Side-chain replacements in a nanobody against UPF0250 protein DIT38_04850

The target was the UPF0250 protein DIT38_04850 from Burkholderiales.

Target sequence: MPIPEPQESLIEFPCEFPIKVMGLRREGFAQEMVTALAELVPDIAAEKIEMRVSKQATYISLTIYVQTHSKAHLDQIYLCLTGHPWVKVVL

Starting nanobody, numbered sequentially rather than by an antibody scheme: QVQLVESGGGLVQAGGSLRLSCAASRSTFPLDTMGWYRQAPGKQRELVADIEYLGDTNYADSVKGRFTIARDNAKNTAYLQMNSLKPEDTAVYYCNADLRRRGGQNLWGQGTQVTVSS

All structures and binding effects described here were predicted from computer models, and none was measured.

1. With Q105M, predicted binding stayed about the same as in the starting design. The CDR3 glutamine had made no consistent contact with the target, and the methionine lay against target E8. That extra touch brought no evident benefit, so the starting sequence remained the working design.

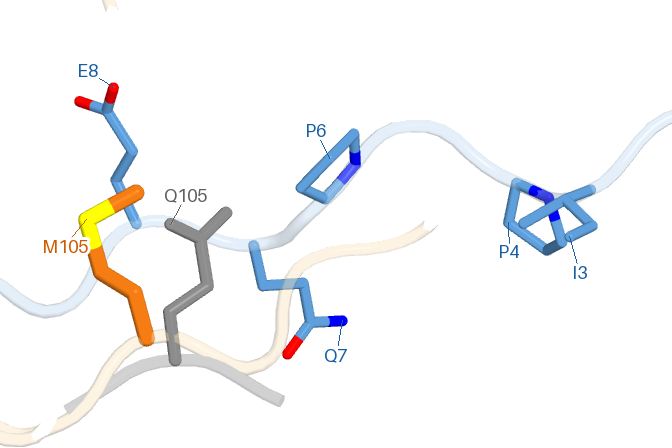
Q105M beside target P6, Q7 and E8, with the old side chain in gray, the new one in orange and target residues in blue. Here and below, any dashes link polar atoms that lie close in one sampled model; a bond that most other predictions lack is treated as absent in the text.

2. With D56T in place, the target was expected to be held about as tightly. The CDR2 aspartate had formed a salt bridge with target R52, rested against S54 and K55, and hydrogen-bonded to the K55 backbone. Threonine kept none of this, and the nanobody shifted on the target. Those contacts were apparently dispensable at this stage, but nothing was gained, and D56 stayed.

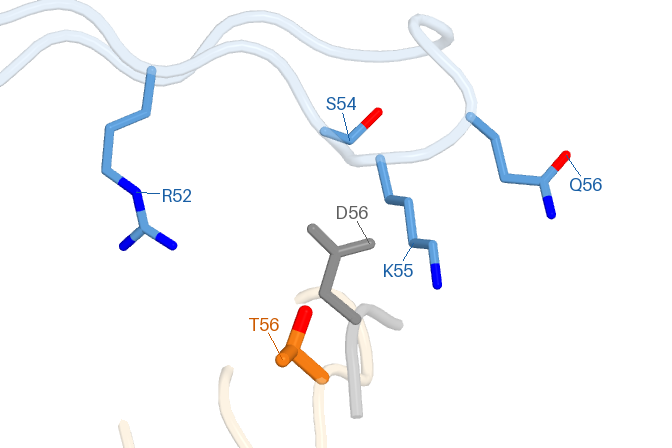
D56T with target R52, S54 and K55.

3. R102S, in CDR3, favored binding in the model. The arginine had paired with target D75, but at the price of bringing its positive charge close to target K71. Serine only grazed target S9 and I11, the pose moved, and the neighboring binder R101 took up the salt bridge to D75. The likely benefit was relief from repulsion without leaving the acid unpaired. This variant became the working design.

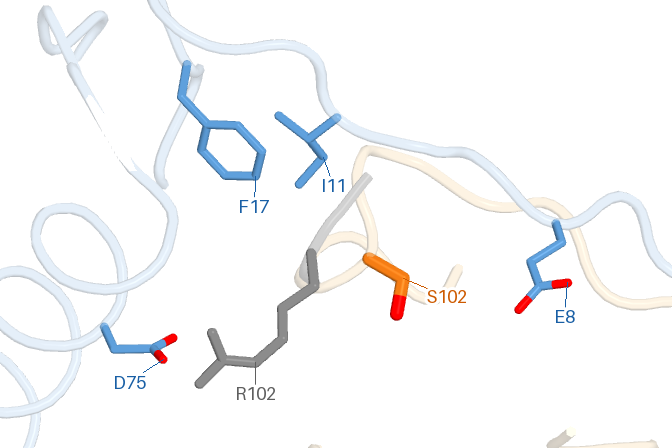
R102S with target I11, F17 and D75.

4. The variant combining L54F and R100L was predicted to be an improved binder. In CDR2, phenylalanine kept the leucine's contacts with target M22 and Y59 and also reached K88 and V89. In CDR3, leucine gave up the arginine's hydrogen bond to the target P18 backbone but still lay against K20 and L91, now without placing a positive charge beside the lysine. Binder D56 and T57 regained hydrogen bonds to the target K55 backbone, while binder Y53 lost touch with M22. Broader packing and less repulsion were both plausible causes, though their shares could not be separated. Both replacements were carried forward.

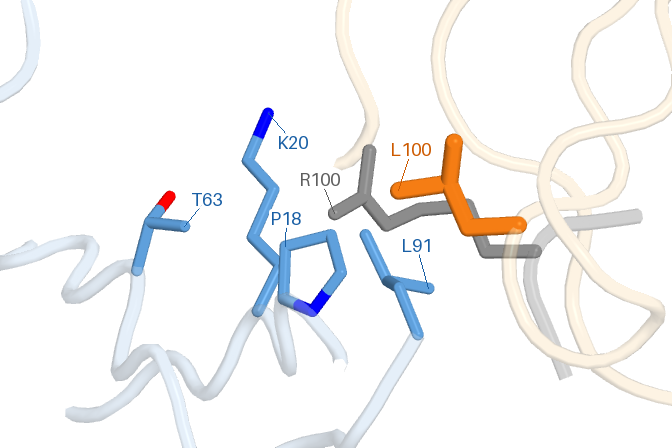
R100L with target P18, K20 and L91.

5. With D56Y, predicted binding deteriorated sharply relative to the working design. Tyrosine still touched target K55 but lost the aspartate's hydrogen bond to its backbone. The pose shifted, binder T57 lost its own bond to K55, and binder F54 left target K88, although binder Y53 returned to M22. Since the smaller threonine had been tolerated earlier, the ring's bulk may have been what unsettled CDR2. D56 was retained.

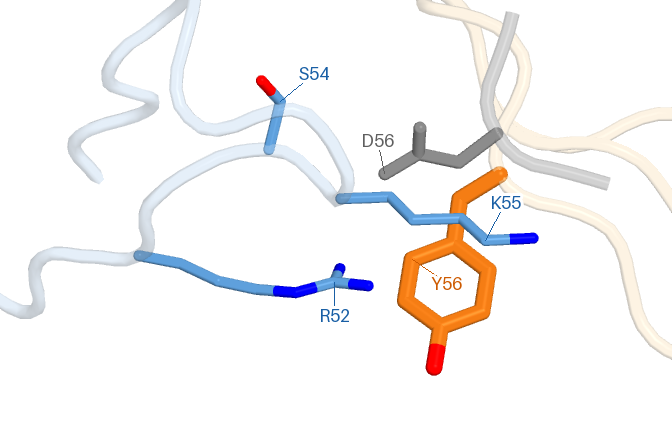
D56Y with target R52, S54 and K55.

6. With R101F, the target was expected to be held far more weakly. The arginine had formed a salt bridge with target D75 and lain against Y78, both on a helix. Phenylalanine could in principle pack against a tyrosine but could not pair with the acid. The variant had no reliable modelled pose, so its contacts could not be read, and it was dropped.

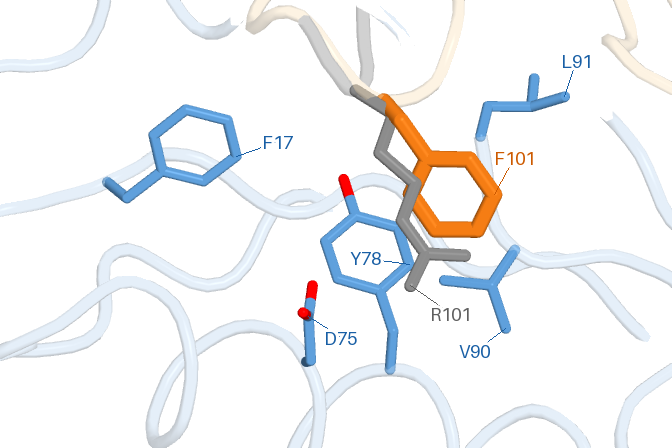
R101F laid onto the earlier design's pose, with target D75, Y78, V90 and L91.

7. L99T, in CDR3, strongly disfavored binding in the model. The leucine had only brushed target Q7, and threonine made no lasting contact. The nanobody moved, with binder R101 gaining a hydrogen bond to the target V90 backbone and binder F54 losing K88. The direct contacts did not explain so large a penalty; perhaps the leucine supported the loop's shape. L99 was kept.

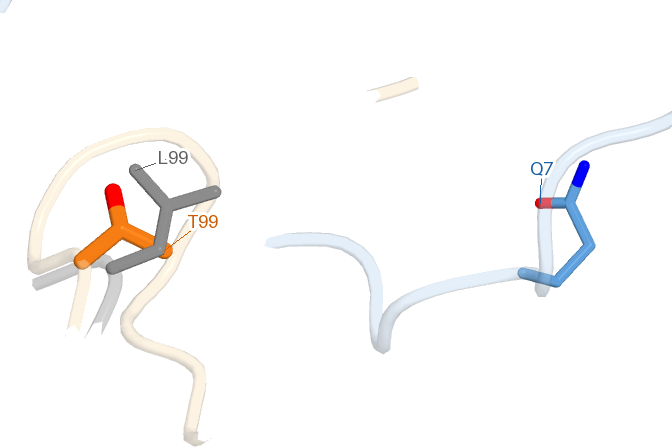
L99T with target Q7.

8. The variant carrying T28S and D56E was predicted to be an impaired binder. In CDR1, serine lost the threonine's hydrogen bond to target Q7. The glutamate reached target R52 for a salt bridge and still touched K55, but neither it nor binder T57 bonded to the K55 backbone any longer. The new charge pair evidently did not offset the other changes, although neither replacement could be blamed alone. Neither was adopted.

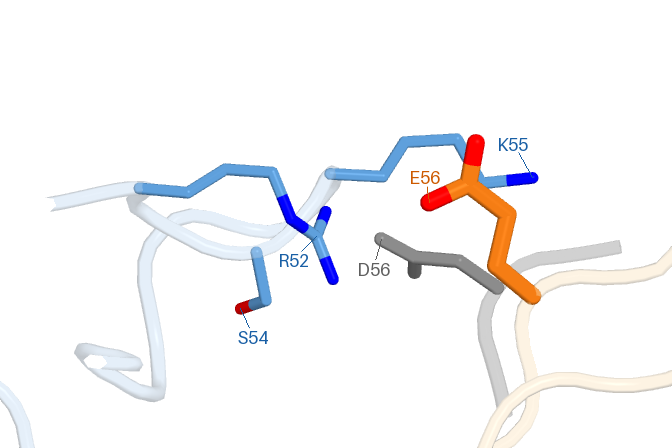
D56E with target R52, S54 and K55.

9. With D32V, predicted binding fell steeply. This CDR1 aspartate had formed a salt bridge with K20, on a target strand, and rested against both that lysine and target L91. Valine offered nothing to balance the lysine's charge, a likely reason why no dependable pose emerged. The aspartate stayed.

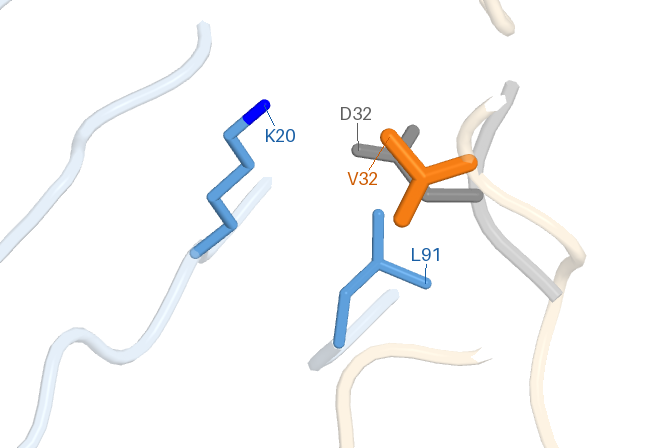
D32V with target K20 and L91.

10. With R26I and R101Y together, the target was expected to be held much less tightly. Binder position 26 made no regular contact as either residue. Tyrosine at 101 kept the contact with target Y78 but reduced the D75 salt bridge to a hydrogen bond, and the pose shifted. Given the phenylalanine result, losing the arginine was the likelier cause, though an indirect effect of R26I could not be excluded. Both were discarded.

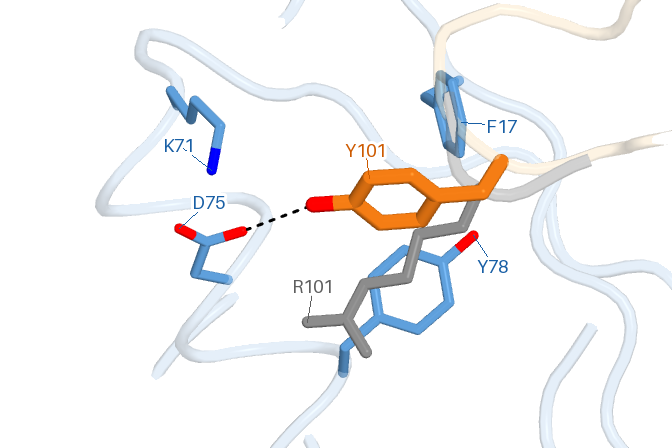
R101Y with target K71, D75 and Y78.

11. S102Y favored binding in the model. Serine had merely skimmed target Q7, E8, L10 and I11. Tyrosine lay along the helix against target K71, L74, D75 and Y78, hydrogen-bonded to D75, and made a further hydrogen bond to Y78 through its own backbone. As the pose adjusted, binder R101 settled against target V90 and L91 and bonded to the V90 backbone. A large neutral ring apparently suited this spot, filling it and engaging the acid without repelling K71 as the original arginine probably had. This became the working design.

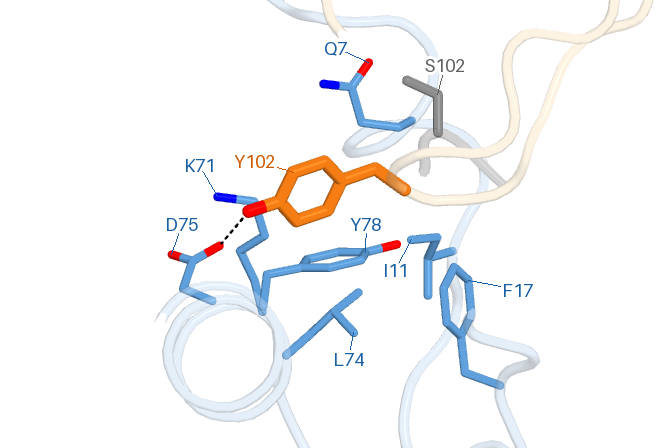
S102Y with target K71, L74, D75 and Y78.

12. The R101I variant was predicted to be a severely impaired binder. By now the arginine had no salt bridge to target D75, but lay against Y78, V90 and L91 and hydrogen-bonded to the V90 backbone. Despite those largely hydrophobic neighbors, isoleucine gave no trustworthy pose. A short, branched side chain presumably lacked both the reach and the polar tip. R101 was retained.

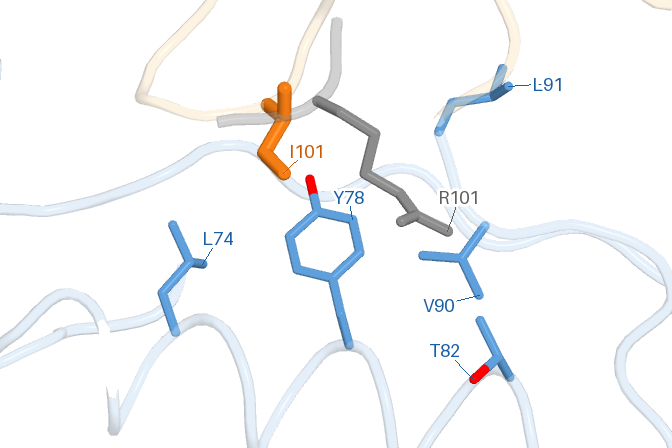
R101I with target Y78, V90 and L91.

13. With D32W, predicted binding deteriorated greatly. The aspartate had still been paired with target K20 and in contact with L91, whereas the tryptophan variant could not be placed with confidence. A small and a large hydrophobic residue had now fared alike, suggesting a need for the negative charge, although crowding may also have counted here. The working design was unchanged.

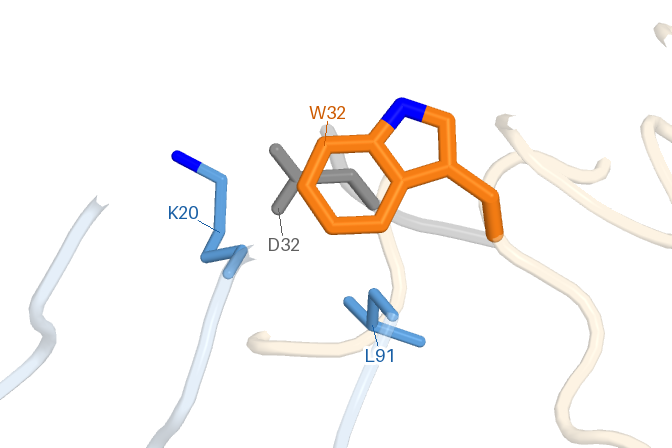
D32W with target K20 and L91.

14. With F54M, the target was expected to be held more weakly. Methionine preserved the contacts with target M22, Y59 and K88 but lost V89. New contacts from binder F29 to target I3 and from binder Y102 to target P6 did not compensate. The flat, rigid ring probably covered these strand residues better than a flexible chain, and F54 stayed.

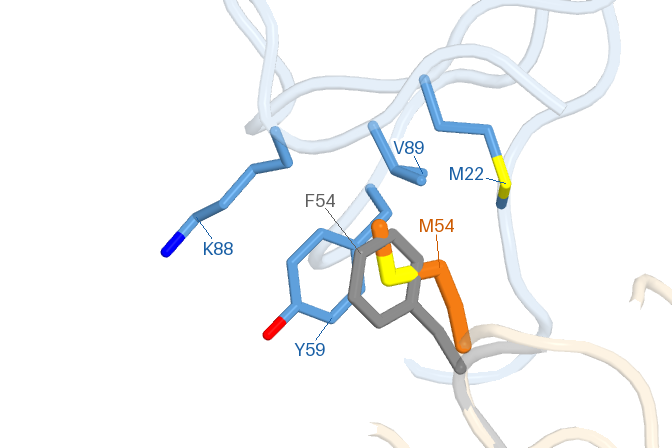
F54M with target M22, Y59, K88 and V89.

15. L100Q together with R101D heavily disfavored binding in the model, and no credible pose was found. The leucine had rested on target K20 and L91, and the arginine on Y78, V90 and L91. The pair made a hydrophobic contact polar and swapped a long cation for a short anion. The earlier losses at 101 suggested that R101D might have sufficed, leaving the effect of L100Q unknown. Neither was kept.

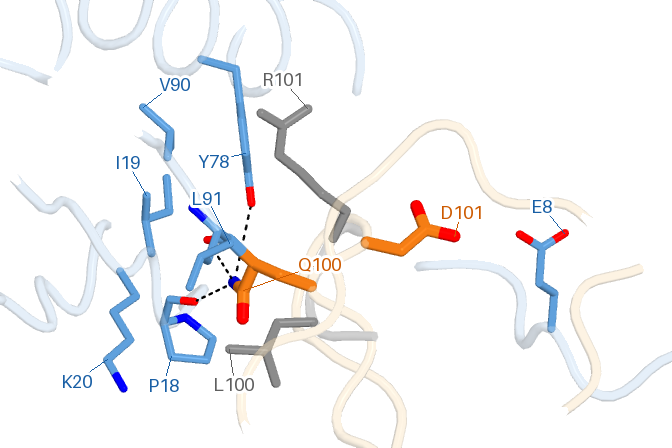
R101D and L100Q with target K20, Y78, V90 and L91.

16. The R101M variant was predicted to be a poorer binder. Methionine still lay against target Y78 and L91 but lost both the packing and the backbone hydrogen bond at V90, and binder D32 no longer packed against target K20. The penalty was milder than with isoleucine, suggesting that a long, unbranched chain did part of the arginine's job while its charged, hydrogen-bonding tip did the rest. R101 remained.

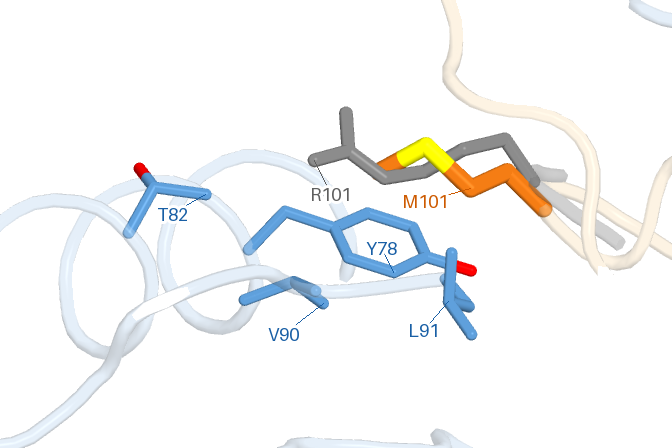
R101M with target Y78, V90 and L91.

17. With Y102V, predicted binding declined. Valine only grazed target Q7 and I11, giving up the tyrosine's packing along the helix and its hydrogen bonds to D75 and Y78. Binder R101 also lost its packing against target V90 and L91. Like serine, valine seemed too small to reach the helix or hold its neighbor in place, and Y102 was kept.

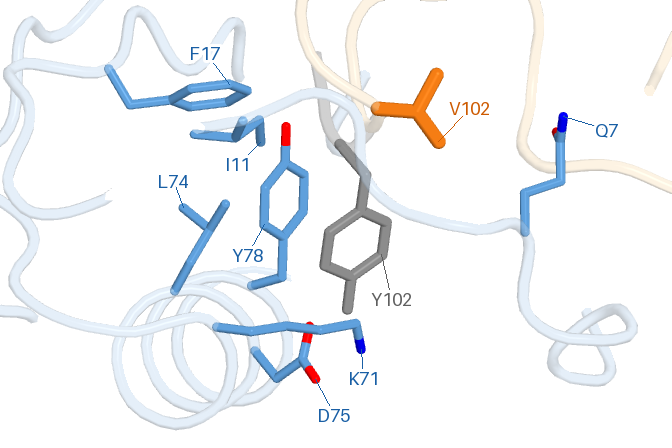
Y102V with target Q7, I11, K71, L74, D75 and Y78.

The best design overall was variant 11, carrying L54F, R100L and R102Y relative to the start. It was predicted to bind far better than the starting nanobody, with a confidently modelled interface.

Final sequence: QVQLVESGGGLVQAGGSLRLSCAASRSTFPLDTMGWYRQAPGKQRELVADIEYFGDTNYADSVKGRFTIARDNAKNTAYLQMNSLKPEDTAVYYCNADLLRYGGQNLWGQGTQVTVSS

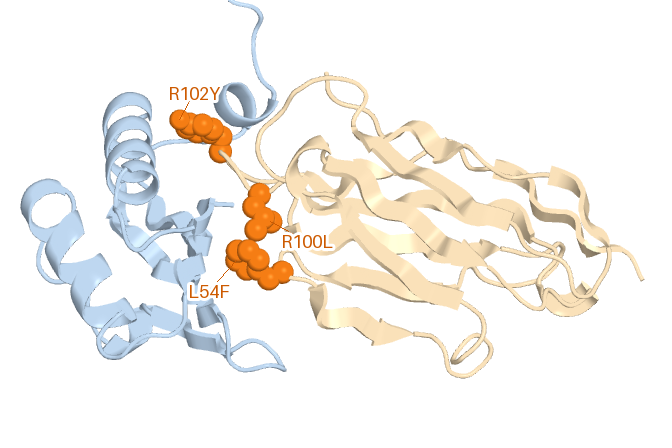
The final complex, with the target in pale blue, the binder in pale orange and the side chains that differ from the start as orange spheres.

Taken together, the predictions favored a binder that covered the target's strand residues and the adjoining helix. Around target K20 and L91, they favored an aspartate at binder position 32 for the salt bridge, with a neutral leucine at 100, though that leucine was only introduced alongside L54F. An aromatic ring at 54 suited target M22, Y59, K88 and V89, with binder P30 and Y53 adding contact at V89. In CDR3, they favored arginine at 101, spanning target Y78, V90 and L91 and bonding to the V90 backbone, and tyrosine at 102, lying along the helix and bonding to D75. Binder D56 and T57 held the target K55 backbone, and L99 was worth keeping despite its minimal contact.

The predictions argued against positive charge beside target K71 and probably K20, hydrophobic replacements for binder D32, a bulky ring at 56, small side chains at 102, and every substitute tried for R101.